# Side-chain replacements in a minibinder against enoyl-CoA hydratase

The target is an enoyl-CoA hydratase from Actinomycetes, possibly a single domain of it. Its site spans strands, loops and short helical stretches, mixing nonpolar patches with positively charged side chains.

Target sequence: MRTINGIDEFESLIGQELGSSEWLTMDQDAINAFADVTGDHQWIHVDEERAAEGPYGATIVHGFFTLALIPKFSSEVFTIEGVAIRVNYGLNKVRFLQPVVVGSRLRGKVEVKDVIRGEKGTQVILKQTIEIDGQERPACIAEVVTLLVE

Starting binder, 77 residues: GGNGSMTLAEAWKKFRKIQNEHNQLEYDLFQEKGFSADELEAKIDAKYAEKLEDLAEELAENLTEEDFKAFTNVKFI

Modelled complex:
């Protein structure tokens, strides 16, 4: 866990890795819960027998679920102090690069890509990589934008 | 509706190969530059689209109507 004090410290960290979260095991109960909340019950996610004969050989975690884990993983890597307002502002780009079969372990790796000061706040752009234990290619890569106002 | 010369399992394998190769190139670029809206990324994306269009034609010709519908009902990942 790293504490970052204000925007000036973020600027000093441009190009640096902040760290990685703990590993999270993705079991079928978690996948089914995400399916229930989002309404995405496609058989490749929830039908274990059919998925065993499907394109991935097992059920897989939804691509959007791997993205949705970013706030959890980020909270295990760093906290921000010295700002009045923090806004989850958006995403510049996301790619889903690897299926995540049930039982896989995921973690988030965070790197500071850029800090862009503006008149009405500062955008911090973070490279977020959702890694799969034992695999070189990650499940998801994303640029996450946080808007900070001191 | 094709002649059934290709099984659904073979179709999935062909798609996964194309997807896997593209995703490796995308990741290699990301590791080097992060997300950059540059000419190289656009070329990689265009080549992927071309390979997928070619595959779609092959599937339409070679899968049965039933298997083609089954393939097209999957949203991959």
């Amino acid at each position: 866990m790293r504490t970052i004090n204000g925007i000036d410290e973020f600027e000093s960290l441009i190009g640096q890795e902040l760290g990685s979260s703990e590993w999270l095991t993705m079991d079928q109960d978690a996948i089914n819960a995400f399916a229930d909340v989002t309404g995405d019950h496609q058989w490749i996610h929830v039908d274990e027998e059919r998925a065993a004969e499907g394109p991935y050989g097992a059920t897989i975690v939804h691509g959007f679920f791997t993205l949705a884990l970013i706030p959890k993983f980020s909270s295990e890597v760093f906290t921000i102090e010295g700002v009045a307002i923090r806004v989850n502002y958006g995403l510049n780009k996301v790619r889903f690069l690897q299926p995540v079969v049930v039982g896989s372990r995921l973690r988030g790796k965070v790197e500071v890509k850029d800090v862009i000061r503006g008149e009405k706040g500062t955008q911090v752009i973070l490279k977020q990589t959702i890694e799969i234990d034992g695999q070189e290619r990650p499940a998801c890569i994303a640029e996450v934008v946080t808007l900070l106002v001191e | 509706g094709g002649n059934g010369s290709m099984t659904l399992a073979e179709a999935w394998k062909k798609f996964r190969k194309i997807q896997n190769e593209h995703n490796q190139l995308e990741y290699d670029l990301f590791q080097e530059k992060g997300f950059s809206a540059d000419e190289l990324e656009a070329k990689i994306d265009a080549k992927y689209a071309e390979k997928l269009e070619d595959l779609a034609e092959e599937l339409a010709e070679n899968l049965t109507e039933e298997d083609f519908k089954a393939f097209t009902n999957v949203k991959f990942i």

Every structure and binding effect here is predicted by computation, not measured. Each design makes one replacement in the template, meaning the best binder so far, and is compared with it.

## Y to E at position 27

What happens when glutamate replaces Y27, which lies in the binder's first helix against target L97, E136, R137, P138 and I141?

Predicted affinity decreases. Glutamate keeps L97, R137 and P138 but loses E136 and I141. A smaller, charged side chain probably covers this partly nonpolar patch less well than a ring.

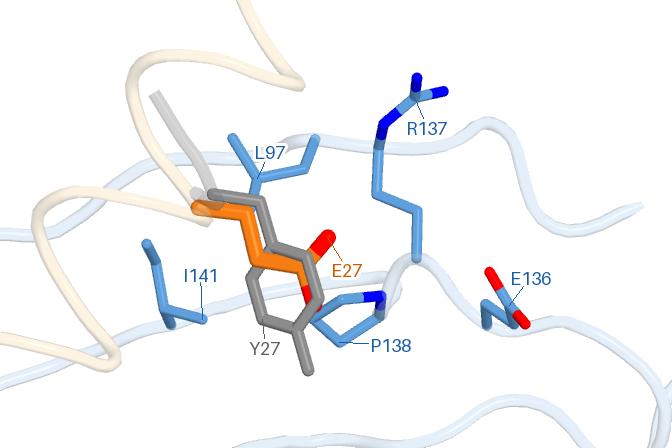
Y to E at position 27, with the old side chain gray, the new one orange, and target residues including L97, R137 and I141 blue. Throughout, dashed lines are the polar contacts of just the one model drawn; the text goes by what most predictions agree on, which may be fewer bonds.

## V to Y at position 74

Binder V74, in the tail loop, rests on target W43 and I44. How does tyrosine fare there?

It decreases predicted affinity. Tyrosine touches only I44, and binder W12 also loses W43. The bulky ring may disturb a fit that suits compact valine.

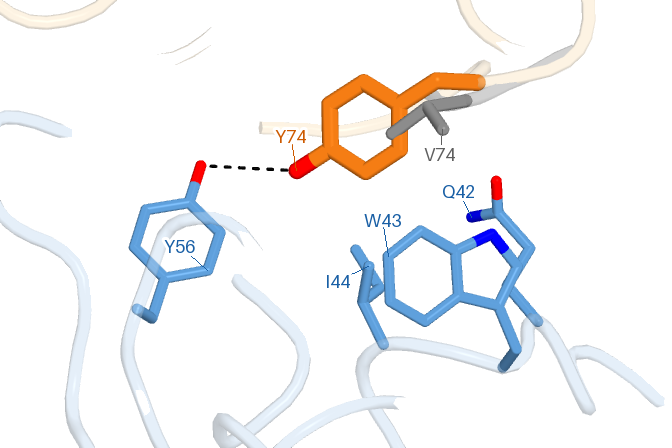
V to Y at position 74, near target W43 and I44.

## Y to Q at position 27

What if uncharged glutamine takes over from binder Y27 on the target patch around L97, P138 and I141?

Predicted affinity decreases. Glutamine reaches only P138, which suggests that missing ring surface matters even without an added charge.

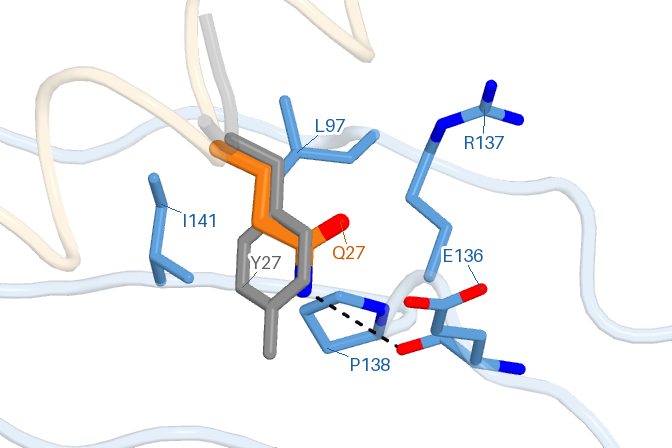
Y to Q at position 27, with target L97, R137, P138 and I141.

## N to L at position 23

In the binder's first helix, N23 touches target L97 and R137 and hydrogen-bonds to the L97 backbone. What does leucine do here?

Predicted affinity increases, and this design becomes the template. Leucine gives up the hydrogen bond but still lies against both residues. Its nonpolar side chain is probably easier to bury beside L97 than an amide.

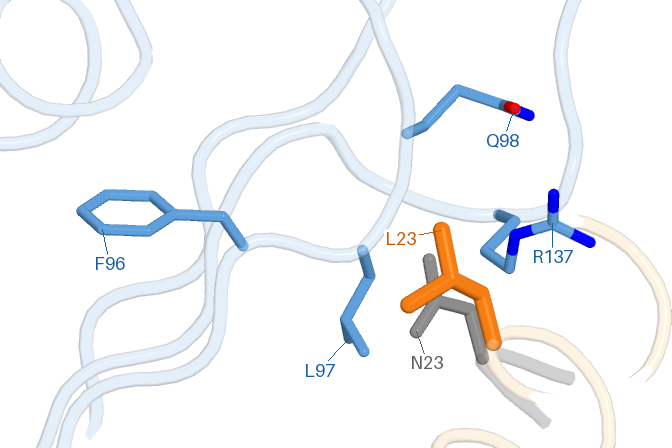
N to L at position 23, beside target L97 and R137.

## Y to M at position 27

Binder Y27 now contacts target L97, R137, P138 and I141. How does flexible, nonpolar methionine compare?

Predicted affinity decreases sharply. Methionine keeps all but L97, while binder E26 loses its packing against target R95. All the replacements here point to a preference for the ring, though the contacts do not explain the size of this drop.

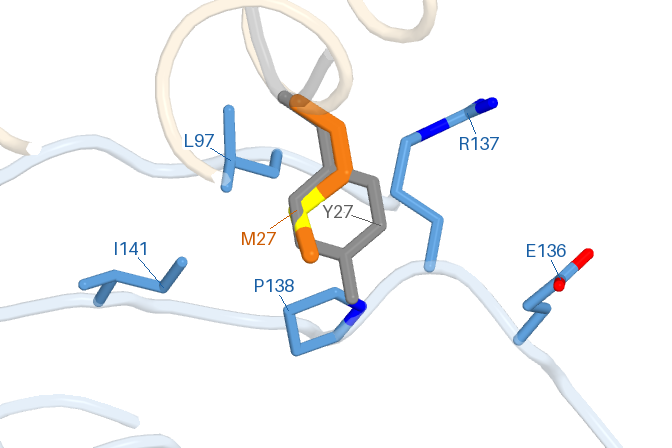
Y to M at position 27, among target L97, R137, P138 and I141.

## F to Y at position 35

Binder F35, in the loop after the first helix, nestles against target K93, I141, A142 and E143. What follows from adding a hydroxyl to make tyrosine?

The result is a decrease in predicted affinity. Tyrosine holds no stable contact with the target, perhaps because the hydroxyl finds neither room nor a partner where phenylalanine sits.

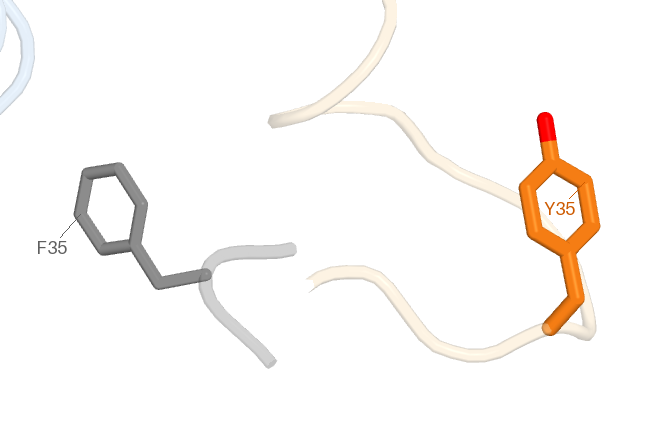
F to Y at position 35, with the old binder overlaid on the new pose.

## I to L at position 77

The binder's terminal I77 touches target P99 and makes backbone hydrogen bonds with Y56 and G63. Does switching to leucine matter?

Predicted affinity is about the same, so isoleucine stays. Leucine preserves these contacts and adds target F96. Bonds made through the backbone probably depend little on which isomer is present.

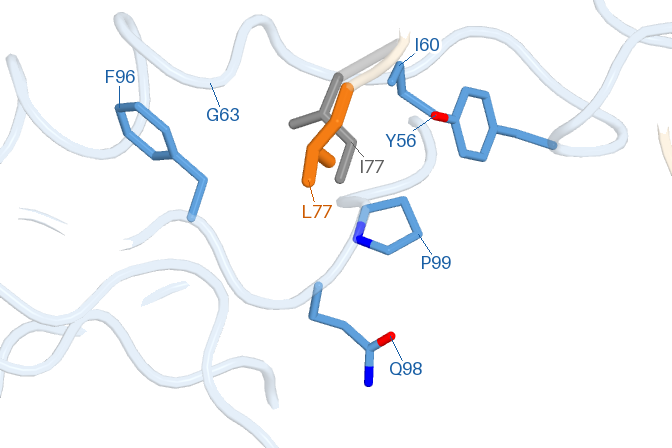
I to L at position 77, with target Y56, G63, F96 and P99.

## E to I at position 41

From the binder's second helix, E41 forms salt bridges with target K93 and R95. What is the effect of isoleucine?

Predicted affinity decreases. Isoleucine only grazes R95, and binder I77 loses its bond to target Y56. Binder D45 picks up a salt bridge with R95, apparently too little to offset removing a charge that pairs with both basic residues.

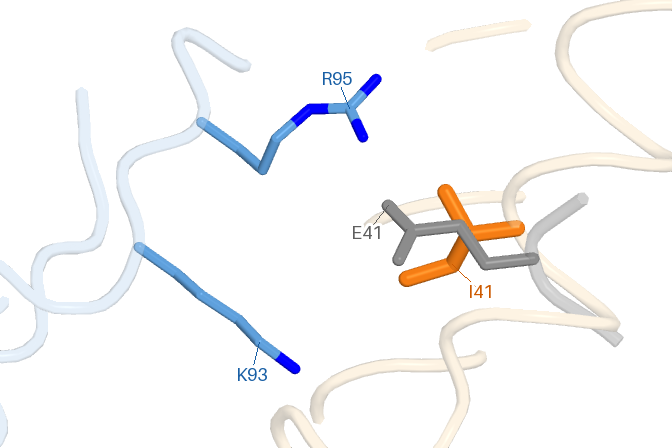
E to I at position 41, near target K93 and R95.

## S to D at position 36

Binder loop residue S36 has no lasting contact with the target. What changes with aspartate?

This replacement increases predicted affinity and joins L23 in the template. Aspartate forms a salt bridge with target K113. That pairing likely accounts for the gain, even though binder E26 loses its salt bridge to target R95 and its packing on R95 and L97.

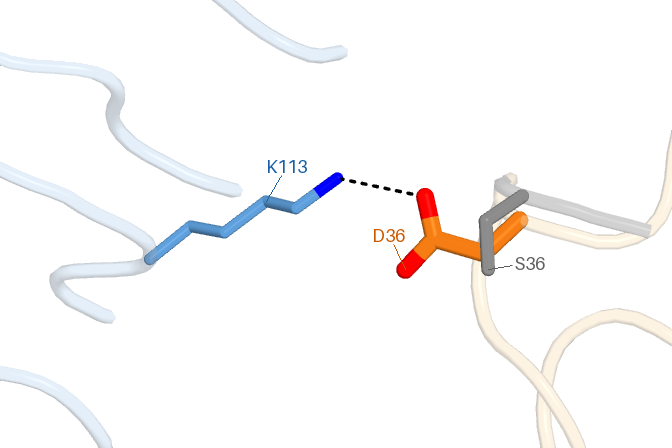
S to D at position 36, with target K113.

## D to E at position 38

D38, in the binder's second helix, makes a salt bridge with target K93. How does the longer glutamate do?

Predicted affinity hardly moves, and the template keeps aspartate. Glutamate has no persistent target contact. The lost bridge may count for little because binder E41 also pairs with K93.

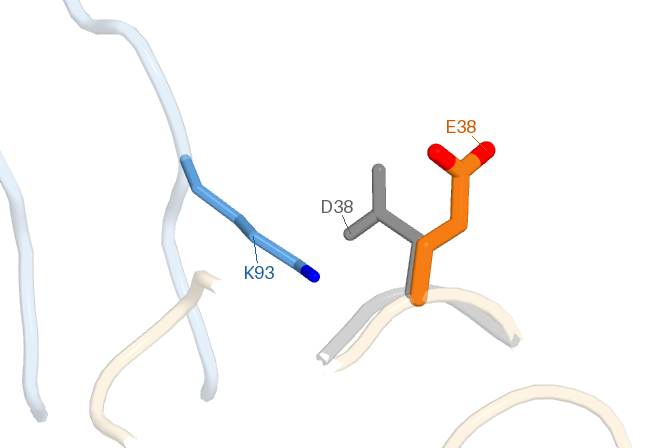
D to E at position 38, with target K93.

## E to I at position 26

E26, in the binder's first helix, now only brushes target R95 and L97. What does isoleucine bring?

An increase in predicted affinity follows, and I26 is carried forward. Isoleucine settles against L97. Nearby, binder Y27 trades target L97 for I141, while binder F30 moves from I141 to R95 and L97. Better nonpolar coverage around L97 is the likely benefit.

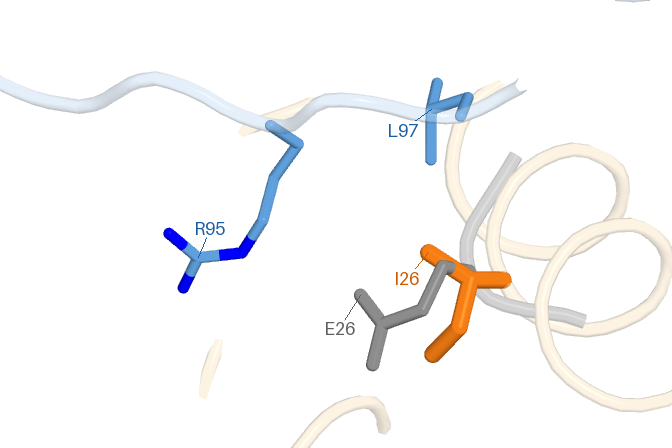
E to I at position 26, beside target R95 and L97.

## N to L at position 20

Binder N20, one helical turn from L23, hydrogen-bonds to target R137. What if it becomes leucine?

There is a large decrease in predicted affinity. Leucine touches target P99, but the hydrogen bond is gone. Binder L23 also loses R137, and binder R16 loses target P55 and Y56. The asparagine may hold R137 in place and help seat the helix.

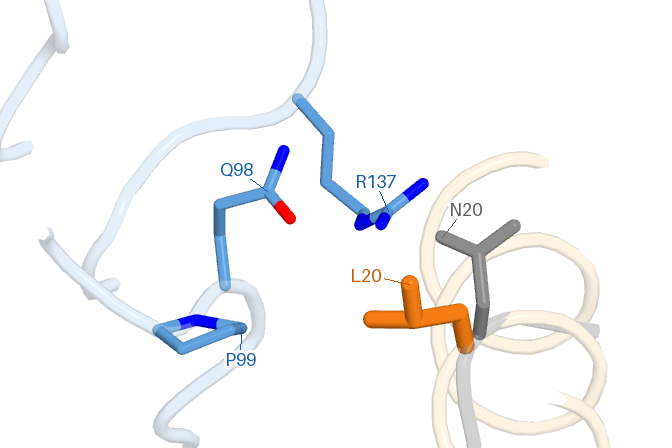
N to L at position 20, near target Q98, P99 and R137.

## R to I at position 16

R16, in the binder's first helix, leans on target P55 and Y56. How does isoleucine serve in its place?

Predicted affinity is essentially unchanged, and arginine remains. Isoleucine touches the same residues, suggesting that this contact relies on carbon surface more than charge.

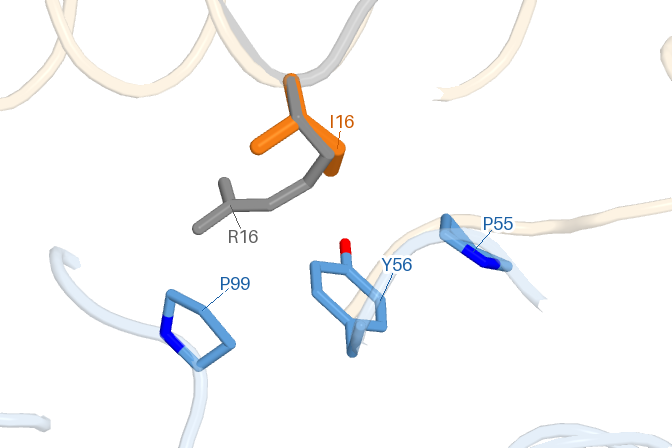
R to I at position 16, with target P55, Y56 and P99.

## N to Q at position 73

N73, in the binder's third helix, just skims target Q42. Does lengthening it to glutamine make a difference?

The design is about level in predicted affinity and is not carried forward. Glutamine also scarcely reaches Q42, so the position seems peripheral.

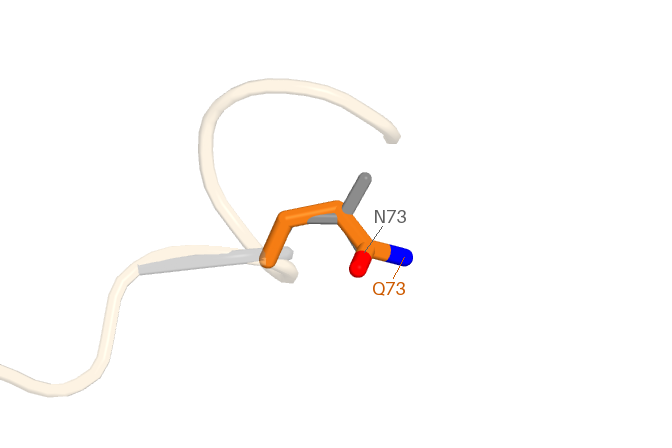
N to Q at position 73, with no target residue close enough to show.

## F to Y at position 30

F30, in the binder's first helix, lies against target R95 and L97. What comes of placing tyrosine here?

Predicted affinity holds roughly steady, and the template retains phenylalanine. Tyrosine makes the same contacts, so its hydroxyl appears to be tolerated without adding much.

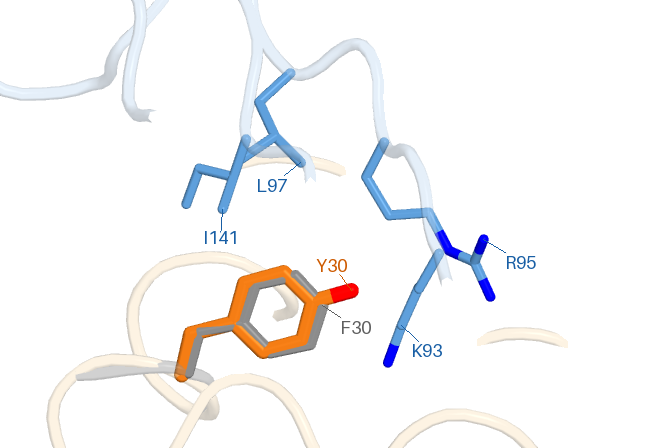
F to Y at position 30, near target R95 and L97.

## F to P at position 35

Binder F35 now touches target K93, R95, I141, A142 and E143, with a backbone hydrogen bond to K93. What happens with proline?

Predicted affinity decreases. Proline keeps none of these contacts. Its small ring probably cannot span the strands, and its constrained backbone may reshape the loop. As with tyrosine, phenylalanine's particular fit appears to be lost.

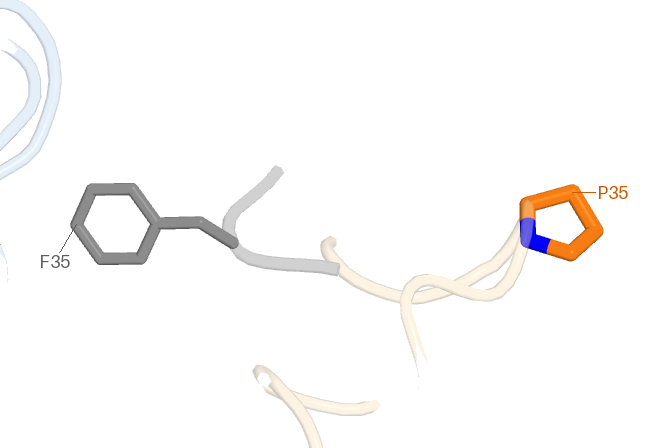
F to P at position 35, with the old binder overlaid on the new pose.

## What this target wants from a binder

The best design combines N to L at position 23, E to I at position 26 and S to D at position 36. Its predicted affinity is far higher than the starting binder's, and its interface is modelled with confidence.

Final sequence: GGNGSMTLAEAWKKFRKIQNEHLQLIYDLFQEKGFDADELEAKIDAKYAEKLEDLAEELAENLTEEDFKAFTNVKFI

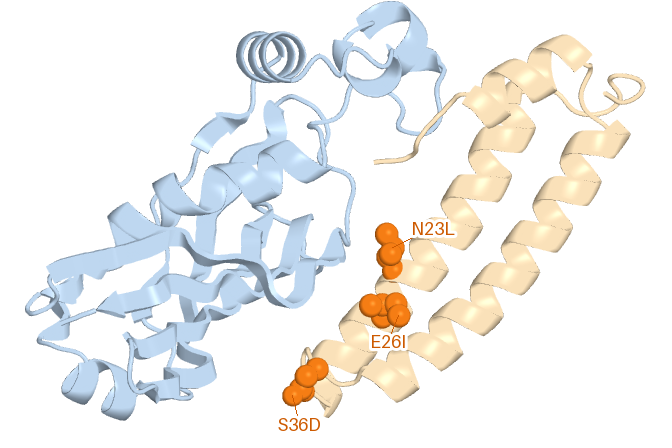
The whole final complex, with the target pale blue, the binder pale orange, and side chains that differ from the start as orange spheres.

The predictions favor nonpolar coverage of target L97, supplied by leucine at binder position 23, isoleucine at 26 and either phenylalanine or tyrosine at 30. Two aromatic positions are more selective: binder Y27 over target P138 and I141, and binder F35 against the strands bearing target K93 and A142.

Around this core, they favor specific polar partners. Binder N20 hydrogen-bonds to target R137, as does the untested Q24, while acidic side chains at binder positions 36 and 41 meet target K113 and the K93 and R95 pair, respectively. In the binder's tail, compact V74 suits target W43 and I44. Binder positions 16, 38, 73 and 77 tolerate the replacements tried.

The predictions argue against removing the ring at binder position 27, putting tyrosine or proline at 35, or putting a bulky ring at 74. They also disfavor nonpolar replacements at 20 and 41, where the existing side chains pair with the target's positive charges.